Biochemist: What is the target?

Structural biologist: Ferrous iron transport protein A from a Cloacimonadota bacterium. The site combines helical surfaces, a strand and neighboring loops.

Biochemist: The target sequence is: MRNKPLNKGHQHNDNQHHHGQKTIHDLRNGESSEIKDILGGRQFINKAESLGIRKGVKITKVSSQMMHGPVTIKVGQTQIALGHRMANKIIVK

The starting binder, a nanobody, is: QVQLQESGGGLVQAGGSLRLSCAASRSSGGLLEWNWYRQPPGMQRELVATIADDGTTNYADSVKGRFTISRDRARNTVYLQMNSLKPEDTGVYYCNALFYFPELDVDVLYWGQGTQVTVSS

Here is the predicted structure of the unmutated complex.
Amino acid sequence: MRNKPLNKGHQHNDNQHHHGQKTIHDLRNGESSEIKDILGGRQFINKAESLGIRKGVKITKVSSQMMHGPVTIKVGQTQIALGHRMANKIIVK
Amino acid sequence: QVQLQESGGGLVQAGGSLRLSCAASRSSGGLLEWNWYRQPPGMQRELVATIADDGTTNYADSVKGRFTISRDRARNTVYLQMNSLKPEDTGVYYCNALFYFPELDVDVLYWGQGTQVTVSS
């Protein structure tokens, strides 16, 4: 069997948000959902909330020609482009 | 939350002029660019003019030479000077503004509510 060893040496950075939790990455373009949880510390969550990103808020995944980032969402009339790290912290129903 | 408020729309005769304004509420984010869009009756919203933070402007071909976008940084306001207006310029005019919030590393695009421009023949 021609196997290279798997890179097992970096167990310290396990990605715990993948264990059964749906993130905004899992939404299709045009799909709406409700924010279930926001992962992170108090200051990060407070800043997200100042932009309208909080538990119970309805969001819609959209495509945007003028914004850059792997994920763009619409919250009310506002569009927000999120990087991978931020997008991984937003848990949806 | 940033709020954008357009003003300056109205009814004008063909060949006339209007100046639109769009003021942004106070924000901790960094402004990257302003845009003007319009939505003609029964049509999709279309880009009219852009001004980037470095002052670079771009215009739709249909308005080049007639419209001028400008801004006042101190007042957080963008303007659209519209000259030589045609009935085809009729529509709802919207501003939007792209902001960057470094603490979250996100871009946020805010839209105004729109102002009606009607050009009669």

How do they meet?

Structural biologist: Mainly through the binder's CDR3 loop, which runs along the target strand from Thr78 to Leu82 and reaches the helix bearing Phe44, Lys47 and Leu51. Numbering is sequential along each chain, with no antibody scheme. Every structure and outcome here is computed, not measured. Each design adds substitutions to the baseline, the best binder so far.

Biochemist: Binder Leu104, in CDR3, rests against target Phe44, Lys47 and Leu51. What's your best estimate for Leu104 to Lys?

Structural biologist: It greatly weakens binding, by this estimate, and no reliable pose emerges. Lysine probably fails because it brings a charge into a greasy patch, beside the target's own positive Lys47. Leucine stays.

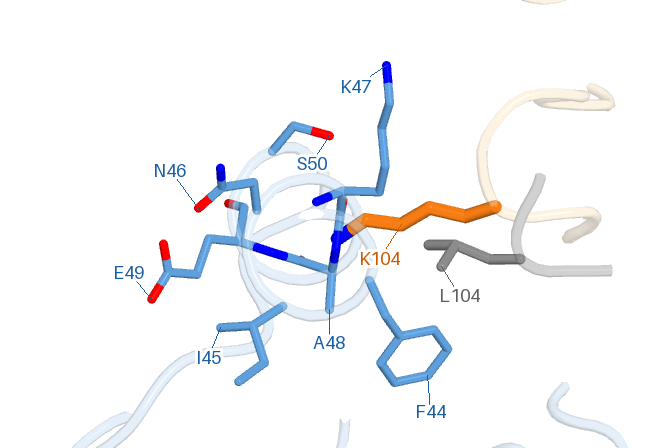
Leu104 to Lys, overlaid on the earlier pose near target Phe44 and Lys47, with the old side chain gray, the new orange and target residues blue. Dashes in these pictures mark polar contacts in a single prediction; the text counts only contacts that most of the models share.

Biochemist: Next, Trp34 to Met in CDR1 and Phe101 to Tyr in CDR3. Trp34 has no consistent contact, while Phe101 meets target Leu51. How does predicted affinity change?

Structural biologist: It rises, and both enter the baseline. Tyr101 keeps an aromatic ring on Leu51, and Met34 makes no stable contact. The contacts don't explain the gain or assign the credit.

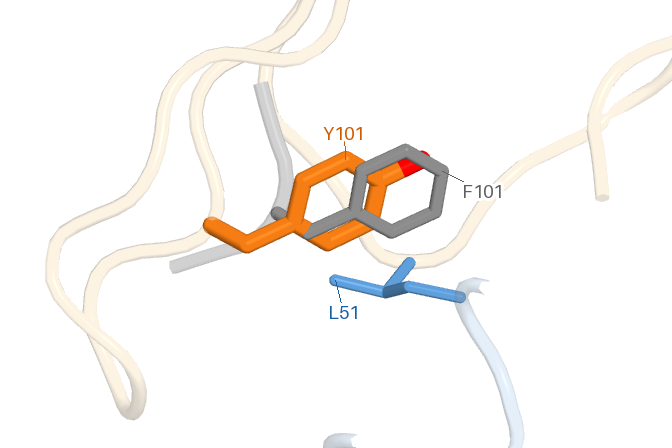
Phe101 to Tyr beside target Leu51.

Biochemist: Asn96 to Asp and Asp107 to Asn, both in CDR3. Asn96 grazes target Met66, and Asp107 forms a backbone hydrogen bond with target Ala81. Gain, loss or wash?

Structural biologist: A predicted loss, so neither stays. The backbone bond survives, but both position 96 and binder Leu109 lose Met66. Poorer coverage of that methionine may be responsible.

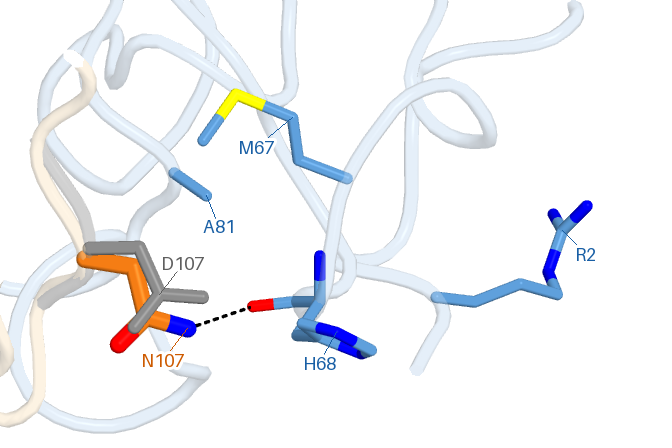
Asp107 to Asn near target Met67, His68 and Ala81.

Biochemist: CDR3's Leu109 lies against target Met66, Met67 and Gln79, and pairs backbones with Gln79. Would Leu109 to Gly compromise the hold?

Structural biologist: Likely yes: predicted binding falls, with no dependable pose, so leucine stays. Glycine removes the side chain covering the methionines, and its flexibility may loosen the strand pairing.

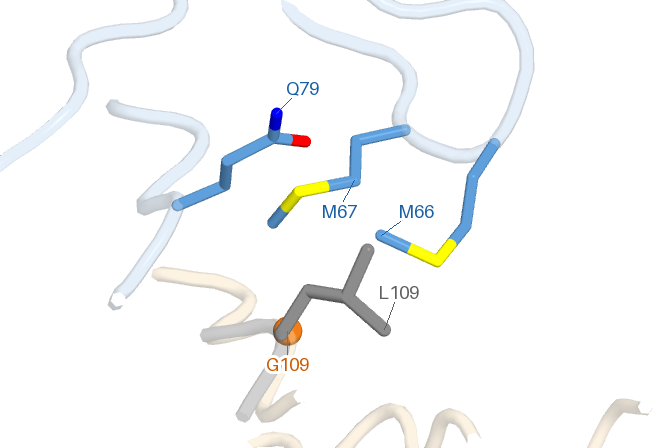
Leu109 to Gly with target Met66, Met67 and Gln79.

Biochemist: Take Leu32 to Trp in CDR1 and Tyr110 to Trp in CDR3. Leu32 has no regular partner, and Tyr110 leans on target Thr78. Stronger or weaker candidate?

Structural biologist: Weaker, the prediction suggests, so both are dropped. Trp110 still meets Thr78, and Trp32 finds no partner. The added bulk buys no new contact, but the reason for the loss is unclear.

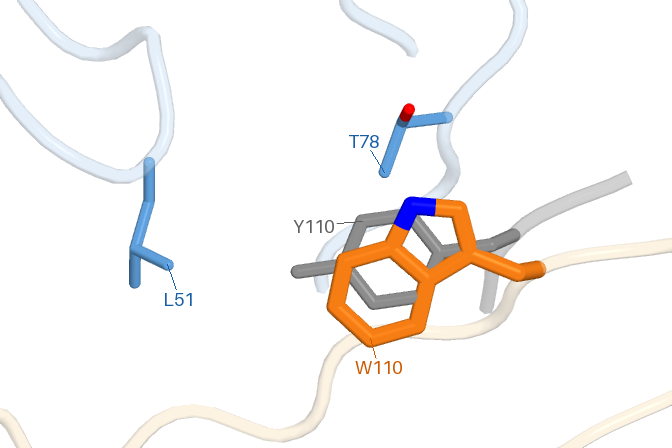
Tyr110 to Trp near target Leu51 and Thr78.

Biochemist: Asp107 to Leu with Tyr110 to Phe, at the positions touching target Ala81 and Thr78: keep or toss?

Structural biologist: Either. Predicted binding is about the same, so the baseline stands. Both contacts persist. Leucine can offer the same backbone bond, and Tyr110's hydroxyl looks dispensable, unless the effects cancel.

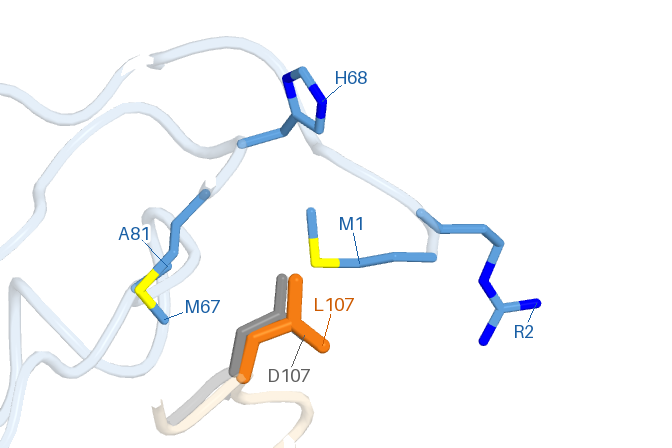
Asp107 to Leu near target Met67, His68 and Ala81.

Biochemist: Ser28 in CDR1 and Asp54 in CDR2 have no lasting target contacts. Do Ser28 to Thr and Asp54 to Ser strengthen, weaken or preserve binding?

Structural biologist: They strengthen it, by this estimate, and join the baseline. Neither new residue engages the target steadily. Loop shape or the lost negative charge might matter, but the contacts offer no explanation.

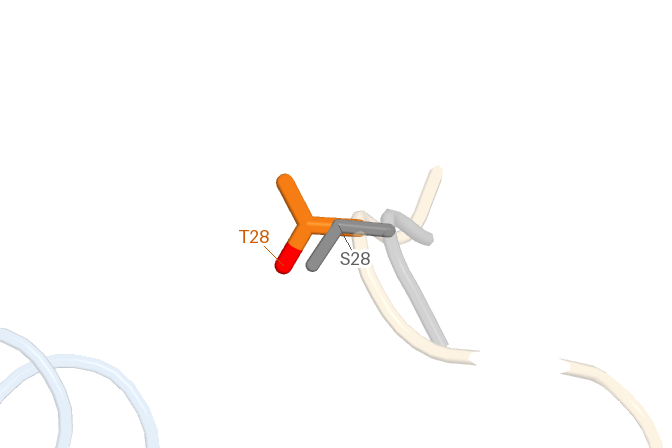
Ser28 to Thr, with no target residue close enough to draw.

Biochemist: CDR2's Asp53 has no fixed partner, and Asp107 bonds to target Ala81. Describe the change in predicted affinity from Asp53 to Asn with Asp107 to Lys.

Structural biologist: It rises, and both are carried forward. Lys107 retains the backbone bond, while Asn53 remains unengaged. Binder Leu104 gains target Ala48, and binder Val106 leaves target Ile80. The loop may sit better against the helix, though either substitution could be responsible.

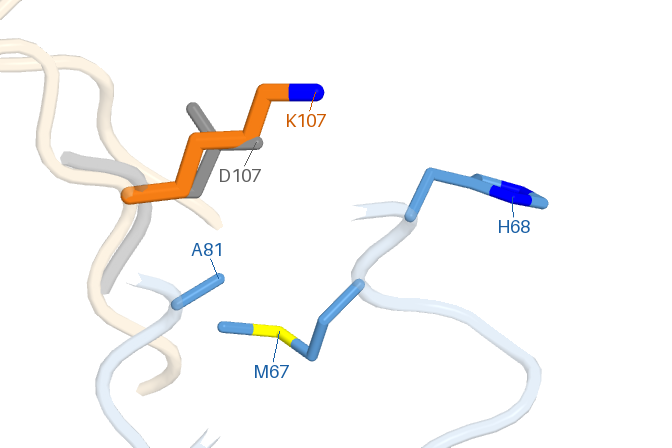
Asp107 to Lys beside target Met67, His68 and Ala81.

Biochemist: Quick check on Asn96 to Gly with Tyr101 to His, where the old residues brush target Met66 and cover target Leu51, respectively. Gain, loss or wash?

Structural biologist: A large predicted loss, and both are discarded. His101 still meets Leu51 and binder Val106 regains target Ile80, but position 96 and binder Leu109 again lose Met66. Asn96 may support the loop, and the more polar histidine may suit leucine poorly.

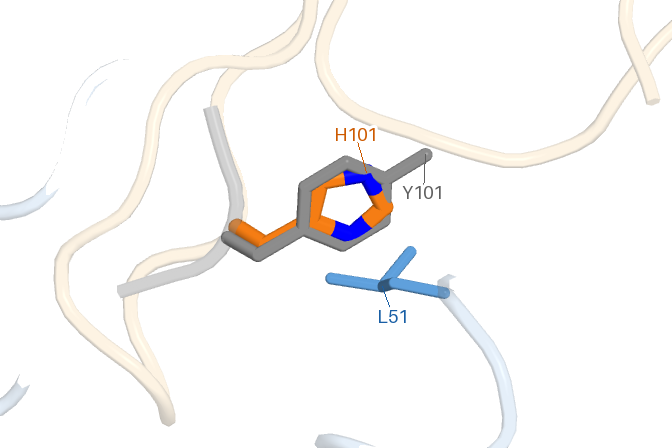
Tyr101 to His beside target Leu51.

Biochemist: Tyr101 touches target Leu51, and Lys107 pairs with target Ala81. Would reverting Tyr101 to Phe and Lys107 to Asp compromise the hold?

Structural biologist: Likely yes, as modelled, so the baseline stays. Those contacts remain, and binder Val106 regains target Ile80. But Val106 loses target Met86, binder Leu104 loses target Ala48, and binder Asp105 loses a backbone bond to target Gly83. The loop tip seems less well seated.

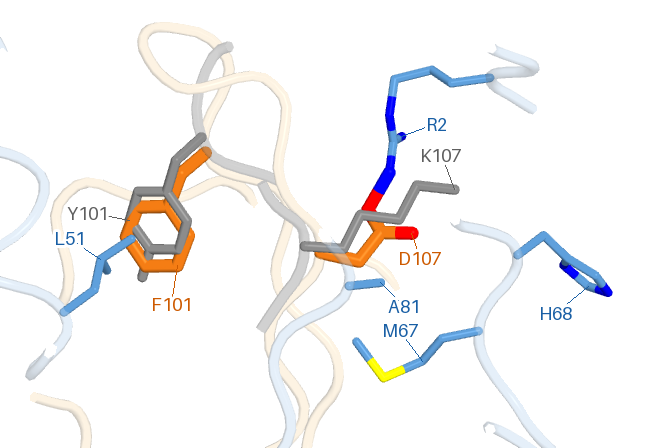
Lys107 to Asp and Tyr101 to Phe near target Leu51, His68 and Ala81.

Biochemist: Now Asn53 to Asp, at a position without steady contact, and Lys107 to Asn, opposite target Ala81. Stronger or weaker?

Structural biologist: Weaker in the prediction, so neither is adopted. The backbone bond holds, binder Thr28 gains a hydrogen bond to target Lys47, and binder Val106 regains target Ile80. Those additions don't explain a loss. The more negative charge is one possible cause.

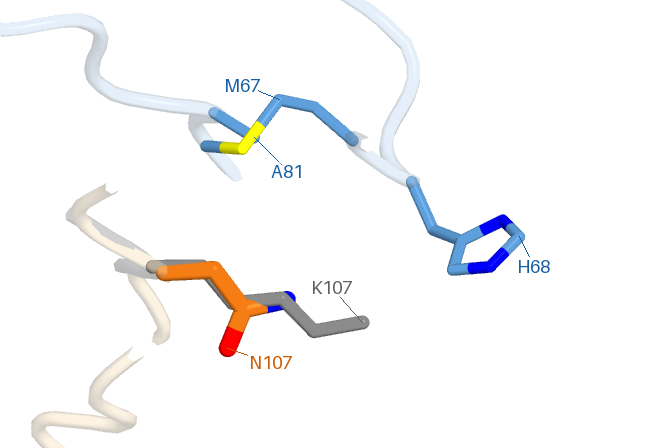
Lys107 to Asn near target Met67, His68 and Ala81.

Biochemist: CDR3's Glu103 sits against target Lys47, with which it forms a salt bridge in the starting design. Glu103 to Tyr: keep or toss?

Structural biologist: Keep; predicted binding improves, making this the baseline. Tyr103 spreads across target Gln43, Phe44 and Lys47, and its backbone hydrogen-bonds to target Arg85. This substitution comes alone, so it earns the credit. A broad ring probably suits this helix face better than a carboxylate does.

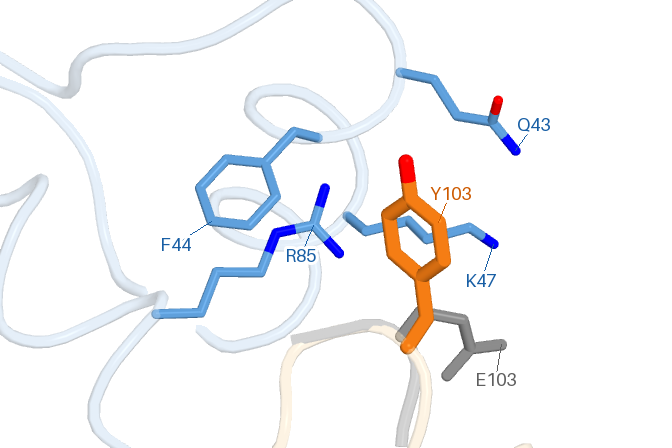
Glu103 to Tyr with target Gln43, Phe44, Lys47 and Arg85.

Biochemist: With Tyr103 making those contacts and Lys107 bonded to target Ala81, what's your estimate for Tyr103 to Glu plus Lys107 to Asn?

Structural biologist: Binding weakens, by this estimate, and both are rejected. Glu103 only skims Phe44 and Lys47, while Asn107 keeps the backbone bond. Binder Thr28, Tyr37 and Val106 pick up target Lys47, Met66 and Ile80, respectively, apparently without compensating. That fits the ring's value, although Asn107 may contribute.

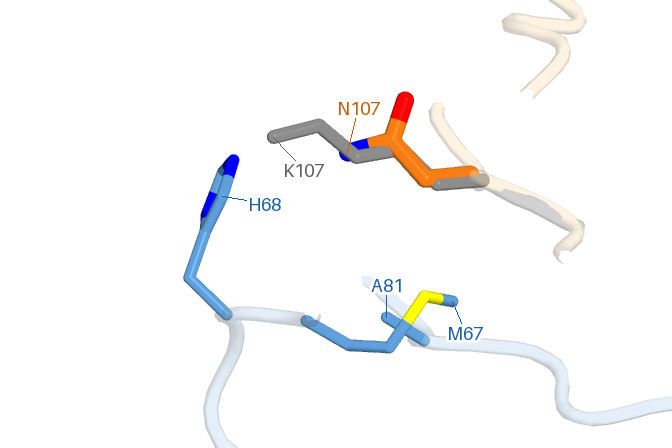
Lys107 to Asn alongside target Met67, His68 and Ala81.

Biochemist: CDR3's Asp105 pairs backbones with target Gly83, and Tyr110 rests on target Thr78. What happens to predicted affinity with Asp105 to Ser and Tyr110 to Leu?

Structural biologist: It falls sharply, so neither stays. Both contacts survive, though binder Leu104 loses target Ala48. Aspartate may help shape the turn, or position 110 may prefer a ring, but the contacts hardly explain so large a drop.

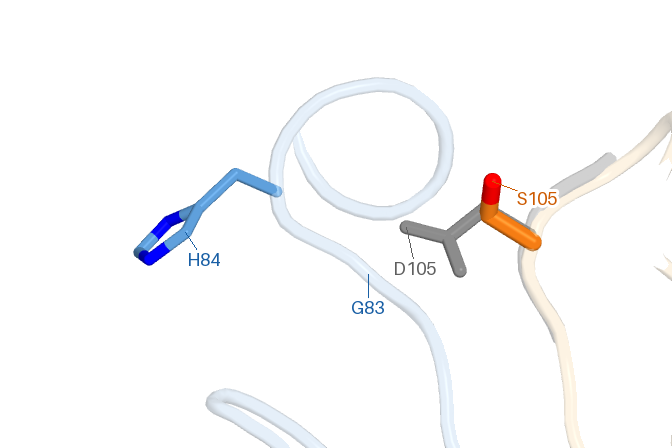
Asp105 to Ser beside target Gly83 and His84.

Biochemist: CDR1's Glu33 just reaches target Met66, and Asp105 bonds to target Gly83. Glu33 to Pro with Asp105 to Gly: gain, loss or wash?

Structural biologist: A computed loss, leaving the baseline unchanged. Pro33 has no stable contact, and Gly105 keeps the backbone bond. Binder Val106 regains target Ile80, while binder Tyr110 slips off target Thr78. Proline's rigidity or glycine's flexibility could disturb the loops.

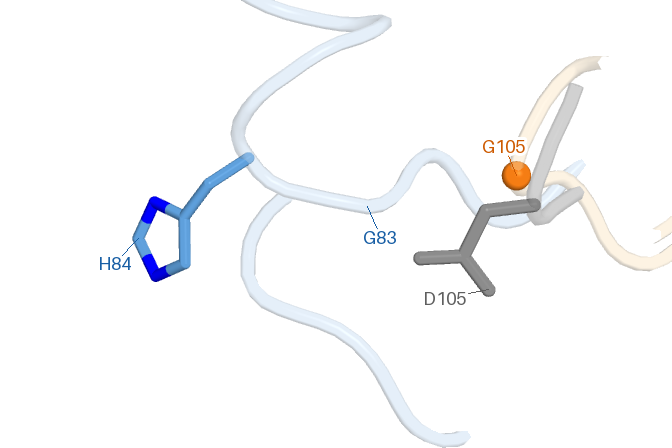
Asp105 to Gly beside target Gly83 and His84.

Biochemist: In CDR3, Leu98 touches target Met67, and Leu104 nestles among target Phe44, Lys47, Ala48, Leu51 and Met86. Would Leu98 to Trp with Leu104 to Phe compromise the hold?

Structural biologist: Yes, severely in the prediction, so both leucines stay. Phe104 keeps the same neighbors, but Trp98 trades Met67 for target Met66, His68 and Ala81. Binder Lys107 gains His68, and binder Leu109 loses Met67. Either larger ring may crowd a space that leucine fits.

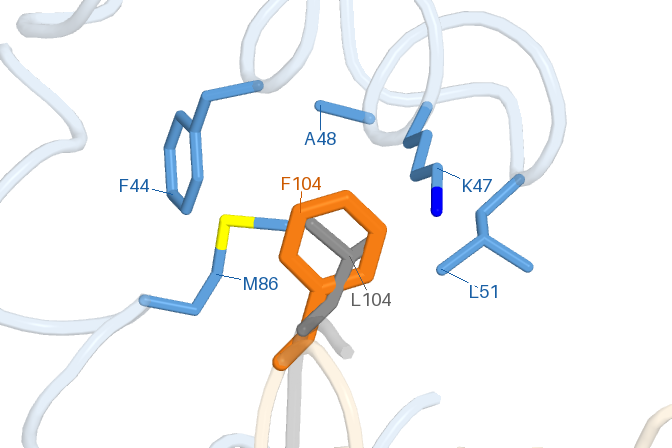
Leu104 to Phe among target Phe44, Lys47, Ala48, Leu51 and Met86.

Biochemist: Consider Leu98 to Phe, at target Met67, and Val106 to Ser, where that CDR3 valine covers target Leu82 and Met86. Stronger or weaker candidate?

Structural biologist: Weaker, as modelled, and both are dropped. Phe98 reaches Met66 as well as Met67, and binder Val108 gains target Leu51, but Ser106 only grazes its surroundings. Binder Tyr103 loses its bond to target Arg85, and binder Leu104 loses target Ala48. Small, polar serine probably fills this greasy spot poorly, though Phe98 may share the blame.

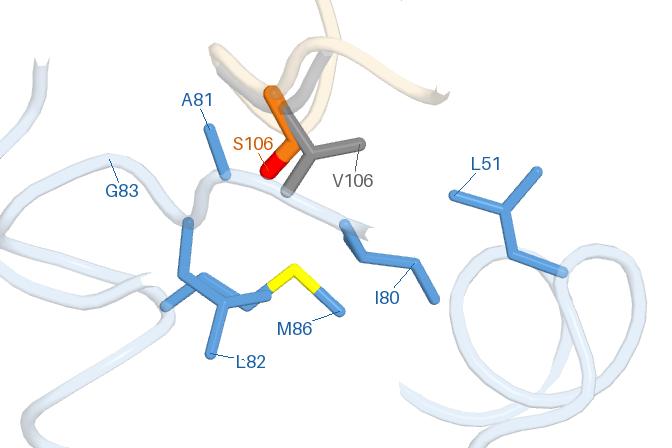
Val106 to Ser near target Ile80, Leu82 and Met86.

Biochemist: Glu33 to Lys, replacing that light touch on target Met66: keep or toss?

Structural biologist: Either. Predicted binding is essentially unaffected, and the baseline stands. Lys33 has no persistent contact, so charge at this peripheral position seems to matter little.

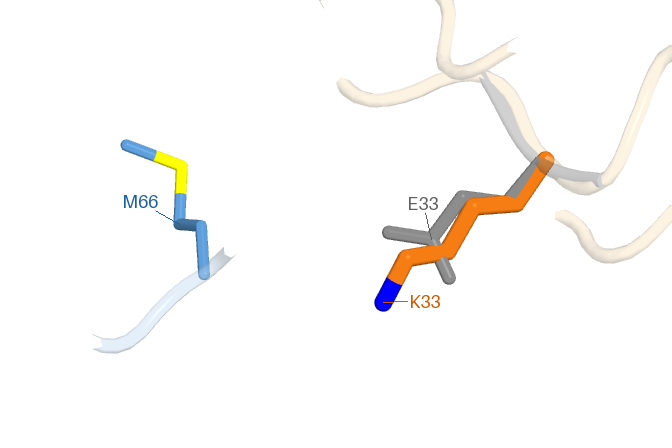
Glu33 to Lys near target Met66.

Biochemist: Which design is best overall?

Structural biologist: The one carrying Ser28 to Thr, Trp34 to Met, Asp53 to Asn, Asp54 to Ser, Phe101 to Tyr, Glu103 to Tyr and Asp107 to Lys. It is predicted to bind far better than the start, with a confidently modelled interface.

Its sequence is: QVQLQESGGGLVQAGGSLRLSCAASRSTGGLLEMNWYRQPPGMQRELVATIANSGTTNYADSVKGRFTISRDRARNTVYLQMNSLKPEDTGVYYCNALFYYPYLDVKVLYWGQGTQVTVSS

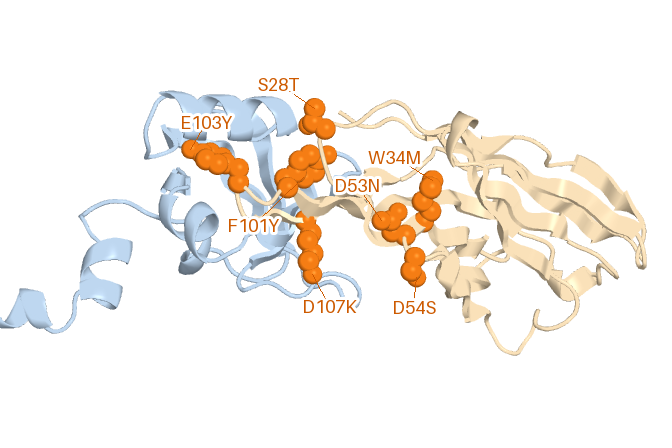
The final complex, with the target pale blue, the binder pale orange and side chains that differ from the start as orange spheres.

Biochemist: So what does this target want?

Structural biologist: The predictions favor a CDR3 that pairs with the target's strand and covers the greasy surfaces beside it. Binder positions 105, 107 and 109 make backbone bonds to target Gly83, Ala81 and Gln79. The best evidence on side chains is for tyrosine at binder position 103, against the helix, leucine at 104, between target Phe44 and Leu51, and leucine at 109, over target Met66 and Met67.

Paired substitutions more tentatively favor Asn96, Asp105 and Lys107 in the binder, with modest hydrophobic side chains at 98 and 106, tyrosine at 101, and tyrosine or phenylalanine at 110. Binder Val108 rests on target Ile80 but is untested. The predictions argue against lysine at 104 and glycine at 109 and, less certainly, against bulkier rings at 98, 104 or 110 and serine at 106. Extra contacts alone don't guarantee better predicted binding.